# Nanobody design against a bacterial Rieske domain-containing protein

The target was a bacterial Rieske domain-containing protein.

Target sequence: MSQRIKMCQVNELPAGRVVEKRIMARRVAVFNDRGTFYAIESDCKHMKASLAAGEVAEGVVTCRWHQWKYDLRTGECLGRPGMRLRTYPVEIVDDTIILVV

Starting nanobody (numbered sequentially, as is the target): QVQLVESGGGLVRTGGSLRLSCAASGSISKIVFTKWYRQAPGLQREWIATIFYYGEIEYASSVEGRFTGSRENEETVYLYLNNLEPEDTAVYYCEVEDMDTFPTYWGQGTQVTVSS

Modelled complex:
């Protein structure tokens, strides 16, 4: 059964801001890349550093610790098969960003 | 220099089970990621599982629910292959990434053949 979880309002997440919440056993972050919102698991597969502190550019988040890069749309670690982060569908309802878990 | 040896392959009937092992013969760090790949004749090598040093395991959708990984220690991991189908016939390889020194190591592969 899927769950719908309110993360924040759209106006709370301009470019450069990230919201991160623990959802069950995982930390999940919502990123704003050029007006599109993406929700992905935020523990880097390397050493579990938070990707919420990472840099976002052109659909990619870069982990601050060791510069591992993840495609925000797919969760794939660039150049590293099998290091994929889970992605979550994002819905916007009445200017509220909602994750479908 | 680290050497990886896969073992445990063999011939098994559809529905059968095997346990593969990947053992490192040398000094490696505690921060290692062990990946399992397989390659069937005429196909590209397919990632099937990653066993993380911190205990999590990720599986490709093609094997999820049927294959189970485990880590015994930094040098040795297993892959349990259950409910095998002829489509699982392949050479299975392990890859170890030693993130402390940043080299990647590969094994020679172990053949798994699933007969109908």
């Amino acid at each position: 059964m899927s769950q719908r979880i309110k993360m924040c309002q759209v106006n709370e997440l301009p470019a450069g801001r990230v919201v991160e919440k623990r959802i069950m056993a995982r930390r999940v972050a919502v990123f704003n890349d050029r007006g599109t919102f993406y929700a992905i698991e935020s523990d880097c597969k390397h050493m579990k550093a938070s990707l919420a502190a990472g840099e976002v550019a052109e659909g990619v988040v870069t982990c601050r610790w060791h510069q591992w890069k993840y495609d925000l749309r797919t969760g794939e670690c660039l150049g590293r098969p099998g290091m994929r982060l889970r992605t979550y569908p994002v819905e916007i309802v009445d200017d509220t960003i909602i994750l479908v878990v | 220099q680290v050497q990886l040896v896969e073992s445990g392959g063999g011939l098994v009937r559809t529905g059968g089970s095997l346990r593969l092992s990947c053992a490192a013969s040398g000094s490696i760090s505690k921060i290692v990621f062990t990946k399992w790949y397989r390659q069937a004749p005429g196909l590209q090598r397919e990632w099937i599982a990653t066993i993380f040093y911190y205990g999590e395991i990720e599986y490709a959708s093609s094997v999820e629910g049927r294959f189970t990984g485990s880590r015994e220690n930094e040098e040795t991991v297993y892959l349990y292959l259950n409910n095998l189908e002829p489509e699982d016939t392949a050479v299975y390889y392990c890859e170890v990434e030693d993130m402390d020194t940043f080299p990647t190591y590969w094994g020679q592969g172990t053949q798994v053949t699933v007969s109908s």

All structures and binding effects described here were predicted by computation, not measured in a laboratory.

## 1. E97D

With E97D in the binder's CDR3, predicted binding was essentially unchanged, and the starting design remained the running best. E97 had only grazed target R80 and M83, and the shorter aspartate made no steady contact, so there was probably little to lose. Binder M99 also left target W68.

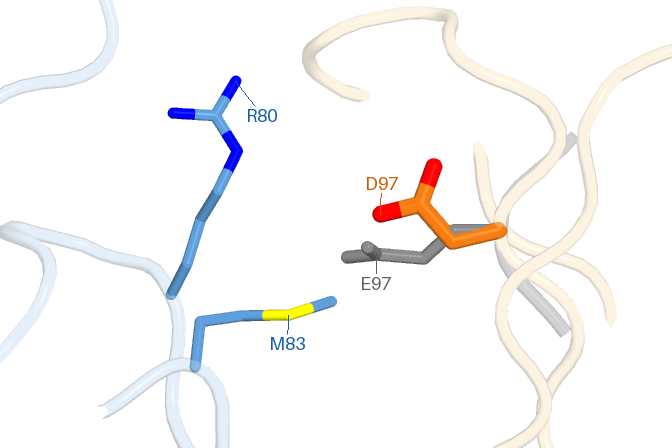
E97D beside target R80 and M83, with the old side chain gray, the new one orange and target residues blue. Throughout, dashed lines are the polar contacts of just the one model drawn; only those that persist from model to model count as bonds in the text.

## 2. Y54W

Y54W in CDR2 weakened predicted binding and was dropped. The tyrosine had lain against target K45 and K48 and hydrogen-bonded to the K45 backbone. Tryptophan kept the packing but lost the bond, plausibly because it has no hydroxyl. Despite new packing elsewhere, the salt bridge from binder E56 to target K48 also disappeared.

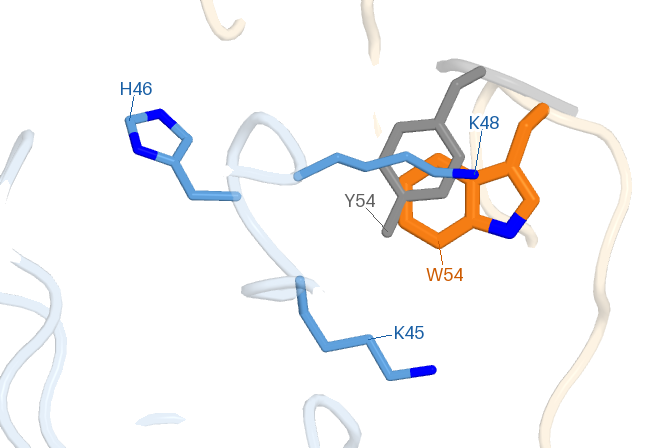
Y54W with target K45, H46 and K48.

## 3. F52Q + Y54F

The CDR2 pair F52Q + Y54F was computed to be highly unfavorable and was discarded. The variant could not be placed reliably on the target. Glutamine removed a ring that had rested on target K45 and M83, while phenylalanine removed the hydroxyl at 54. Either loss could have been responsible.

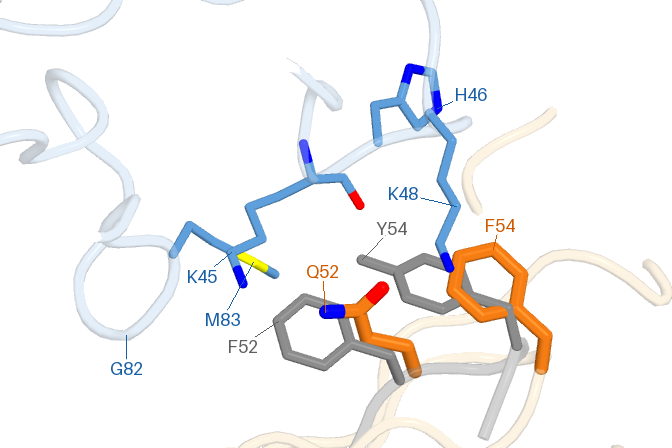
F52Q + Y54F with target K45, H46, K48, G82 and M83.

## 4. T50L

The modelled interface improved with T50L in CDR2, and this design became the running best. Threonine had hydrogen-bonded to the backbone of target G82 and touched M83. Leucine gave up the bond and packed against both, suggesting that nonpolar bulk suited this spot.

The whole binder also shifted, which may have contributed. Its V32 and Y53 replaced I31 against target M47, and its framework W47 reached target P81, while its F33 and Y53 lost their contacts with target H46.

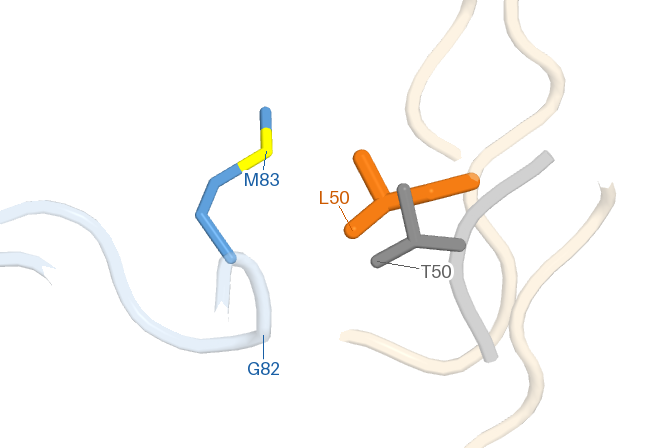
T50L with target G82 and M83.

## 5. F52Y

F52Y was predicted to destabilize the complex severely and was rejected. Phenylalanine had sat against target K45 and M83, whereas the tyrosine variant found no dependable binding position. The added hydroxyl may have been hard to accommodate among these neighbors, but no contacts were available to show why.

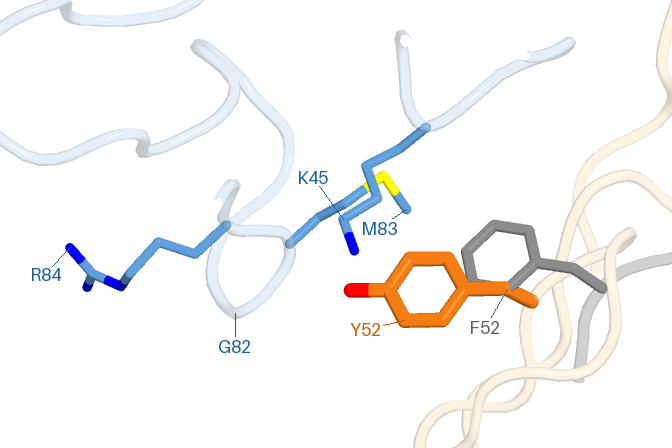
F52Y with target K45, G82, M83 and R84.

## 6. E58D

Predicted binding was stronger with E58D in CDR2, which joined L50 in the running best. Both acids formed a salt bridge with target K45, so the contacts did not explain the gain. Aspartate has one fewer rotatable bond and may have held the charge in place at less cost.

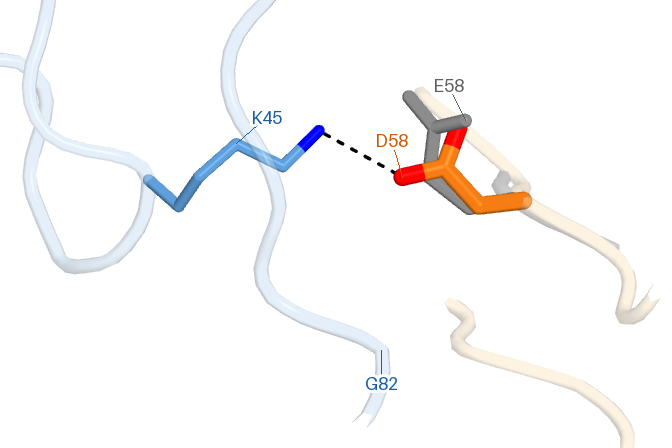
E58D with target K45 and G82.

## 7. F52M + F102G

Combining F52M with F102G gave a design far inferior by the score, and neither was kept. No trustworthy complex emerged. Two rings had gone at once: F52 from target K45 and M83, and CDR3's F102 from target H46, M47 and H66. Flexible methionine imitates a flat ring poorly and glycine has no side chain, so either could have mattered.

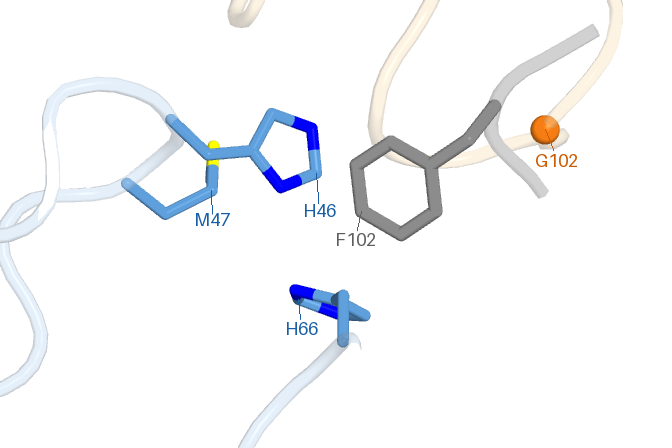
F102G, with the variant laid onto the earlier design's pose, beside target H46, M47 and H66.

## 8. L50Y + F52Y + P103K

L50Y + F52Y + P103K was computed to be favorable, and all three entered the running best. Where leucine had touched target G82 and M83, Y50 spread across R80, P81 and M83 and hydrogen-bonded to the P81 backbone. Binder W47 also bonded to that backbone, while binder K35 ceased to.

Y52 packed against target K45 and M83 as phenylalanine had, although the same substitution had been damaging in design 5. Position 103 in CDR3 made no steady contact before or after. This design alone could not apportion the credit.

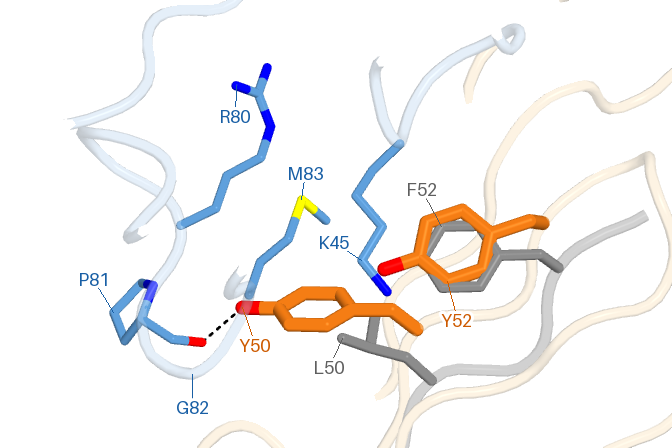
L50Y + F52Y with target K45, R80, P81, G82 and M83.

## 9. Y50L

The reversion Y50L made the modelled interface deteriorate sharply, so Y50 stayed. Without the tyrosine's packing on target R80, P81 and M83 and its backbone hydrogen bond, the binder had no convincing placement. Leucine had served beside F52 but had now fared badly twice beside Y52, suggesting that Y52 depended on the larger ring at 50.

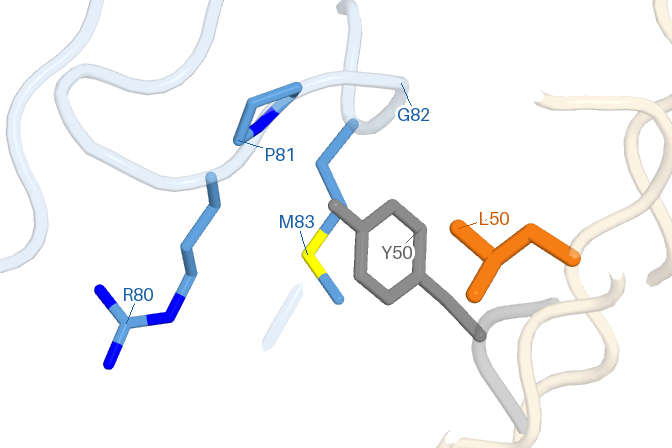
Y50L with target R80, P81, G82 and M83.

## 10. F33L + Y52L + F102R

Predicted binding was much weaker with F33L + Y52L + F102R, and the set was abandoned. In CDR1, L33 kept target W68 but lost M83. L52 still touched target K45 and M83, while R102 retained only H66 of its three target partners. Binder Y54 also lost its hold on target K45. Removing three rings probably thinned the packing, though no single substitution could be blamed.

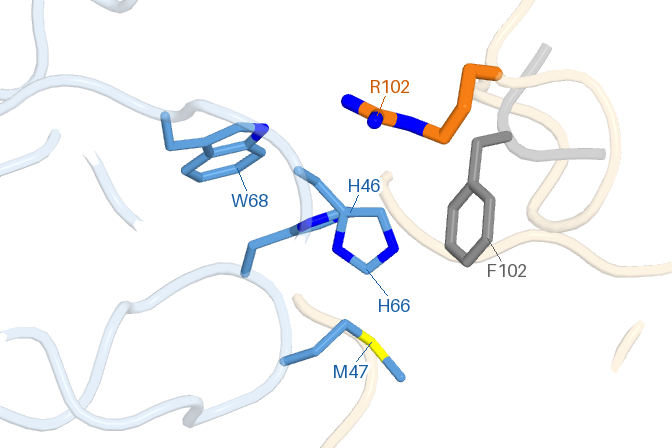
F102R with target H46, M47, H66 and W68.

## 11. K35T + F102W

K35T + F102W was predicted to stabilize the complex, and the pair was carried into the running best. In CDR1, neither lysine nor threonine at 35 made steady target contact. W102 met the same target residues as phenylalanine: H46, M47 and H66. Its broader ring may have covered them better, or removing an idle charge at 35 may have helped. The gain came despite losing the salt bridge from binder E56 to target K48.

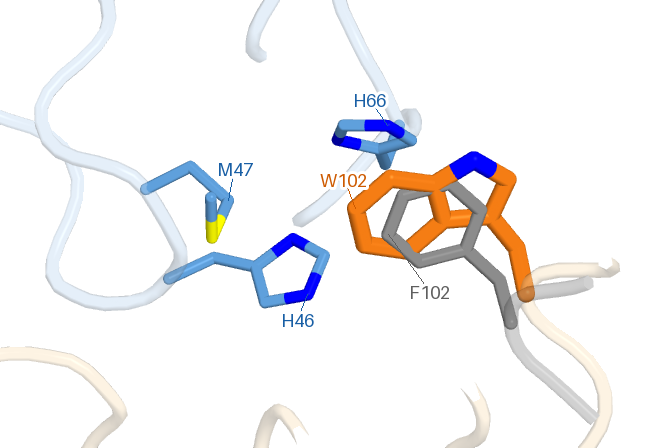
F102W with target H46, M47 and H66.

## 12. Y50F

Y50F proved inferior by the score and was not adopted. Phenylalanine packed against target G82 and M83, losing tyrosine's contacts with R80 and P81, including the backbone hydrogen bond. Binder W47 lost its hold on P81 too, although binder E56 regained target K48. Since only a hydroxyl had been removed, that group likely anchored the ring on this loop.

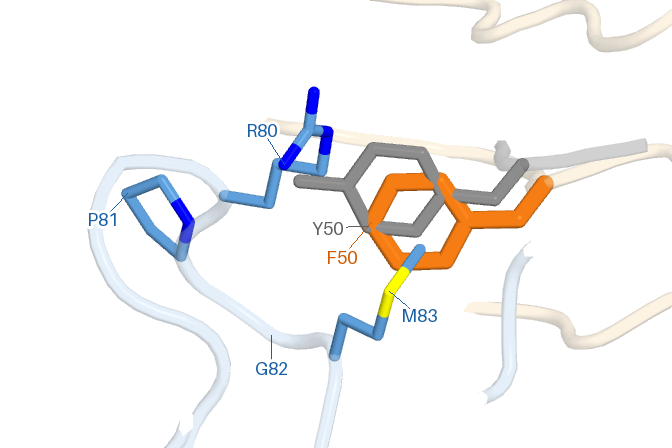
Y50F with target R80, P81, G82 and M83.

## 13. Y54E

Y54E was computed to be unfavorable, leaving the running best as it was. An acid might seem suited to target K45 and K48, but glutamate merely brushed K48 and lost tyrosine's packing and its bond to the K45 backbone. Taken with Y54W, this suggested that the site needed both a ring and a well-placed hydrogen bond donor.

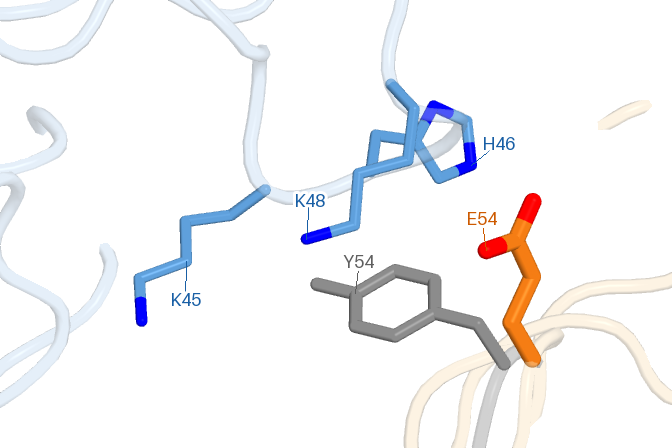
Y54E with target K45, H46 and K48.

## 14. E97M

With E97M, the modelled interface deteriorated, and glutamate was retained. In the running best, E97 hydrogen-bonded to target H46, and methionine offered only packing there. The polar bond probably mattered, which fitted the neutral result of design 1, where E97 had not yet formed it.

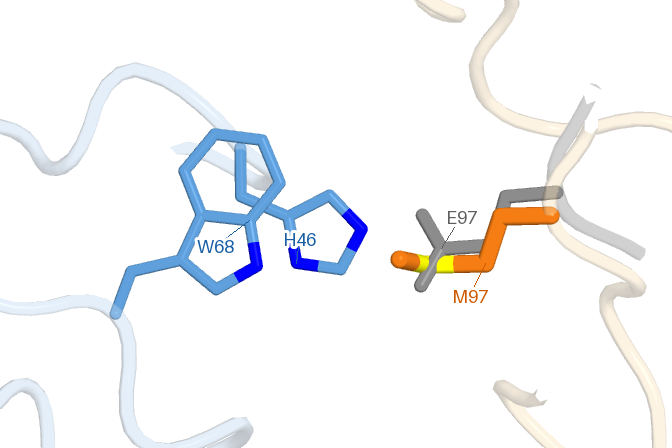
E97M with target H46 and W68.

## 15. Y52Q + Y53S + E97Y

Y52Q + Y53S + E97Y was predicted to destabilize the complex greatly and was set aside. The variant had no reliable binding position. It lacked the Y52 ring against target K45 and M83, the Y53 ring against target M47, and the glutamate bonded to target H46. Their separate costs could not be distinguished.

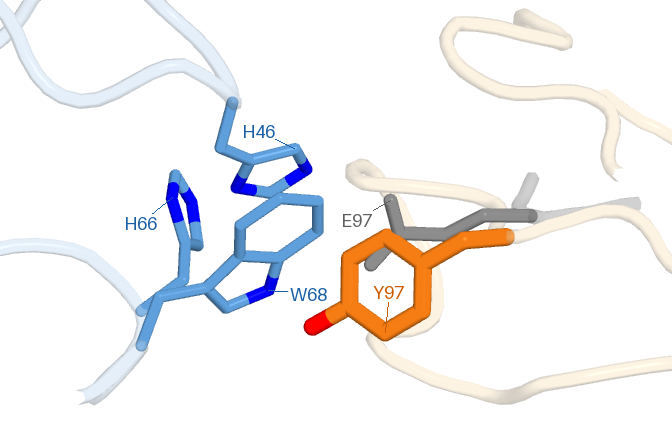
E97Y, with the variant laid onto the earlier design's pose, beside target H46, H66 and W68.

## 16. Y52N

On its own, Y52N made predicted binding far weaker, so tyrosine remained. Asparagine hydrogen-bonded to the backbone of target K45 but lost the packing against K45 and M83. Binder Y54 traded its contacts with K45 for ones with target M47. A new hydrogen bond apparently could not replace the ring, in keeping with the poor results of every design carrying a nonaromatic residue at 52.

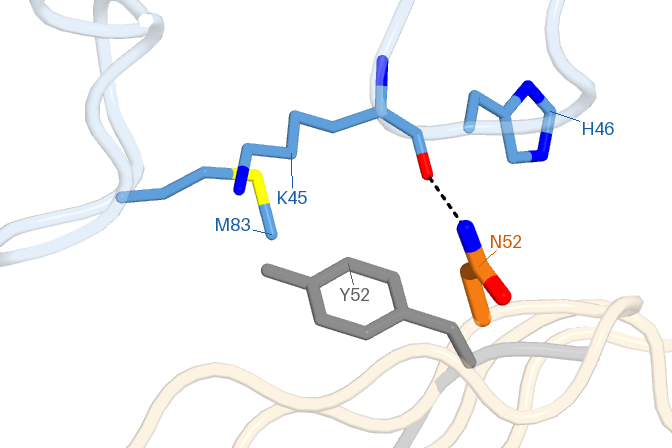
Y52N with target K45, H46 and M83.

## 17. M99Q

M99Q in CDR3 was computed to be roughly neutral and was not carried forward. Methionine had only skimmed target M47, and glutamine made no steady contact. Although binder V32 also lost M47, position 99 seemed to contribute little.

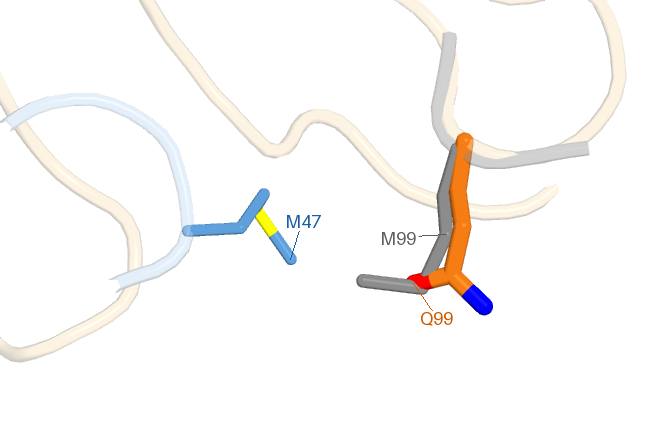
M99Q with target M47.

## What the predictions favor

Design 11 was the overall best, with far stronger predicted binding than the start. It carried K35T + T50Y + F52Y + E58D + F102W + P103K.

Final sequence: QVQLVESGGGLVRTGGSLRLSCAASGSISKIVFTTWYRQAPGLQREWIAYIYYYGEIDYASSVEGRFTGSRENEETVYLYLNNLEPEDTAVYYCEVEDMDTWKTYWGQGTQVTVSS

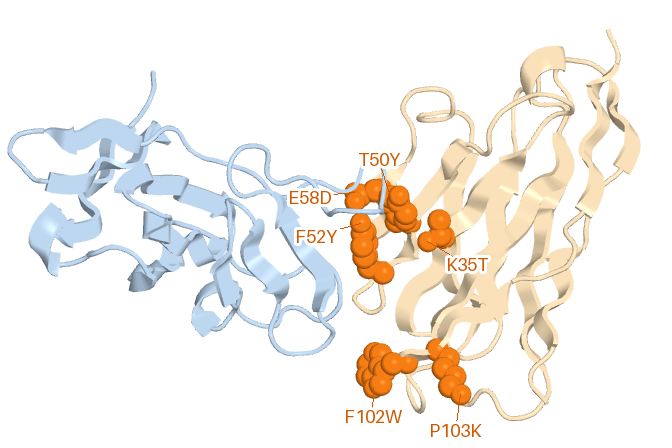
The final complex, with the target pale blue, the binder pale orange and side chains that differ from the start as orange spheres.

The predictions favored aromatic side chains laid over the target's loops, secured by a few polar bonds. Binder position 50 preferred tyrosine, which covered target R80, P81 and M83 and, like binder W47, bonded to the P81 backbone. Position 52 needed a ring against target K45 and M83, with tyrosine tolerated only in designs that also had a ring at 50. Target K45 was best met by binder Y54 at its backbone and the short acid D58 at its charge.

Target H46 favored a polar partner in binder E97, and the best design covered H46, M47 and H66 with a large ring at binder 102. Binder F33 on target W68 and M83, and binder V32 and Y53 on target M47, completed the interface, though none was varied alone.

The substitutions to avoid, by these predictions, were those that removed the ring at 52, replaced the tyrosine at 50 or 54, or made 97 nonpolar.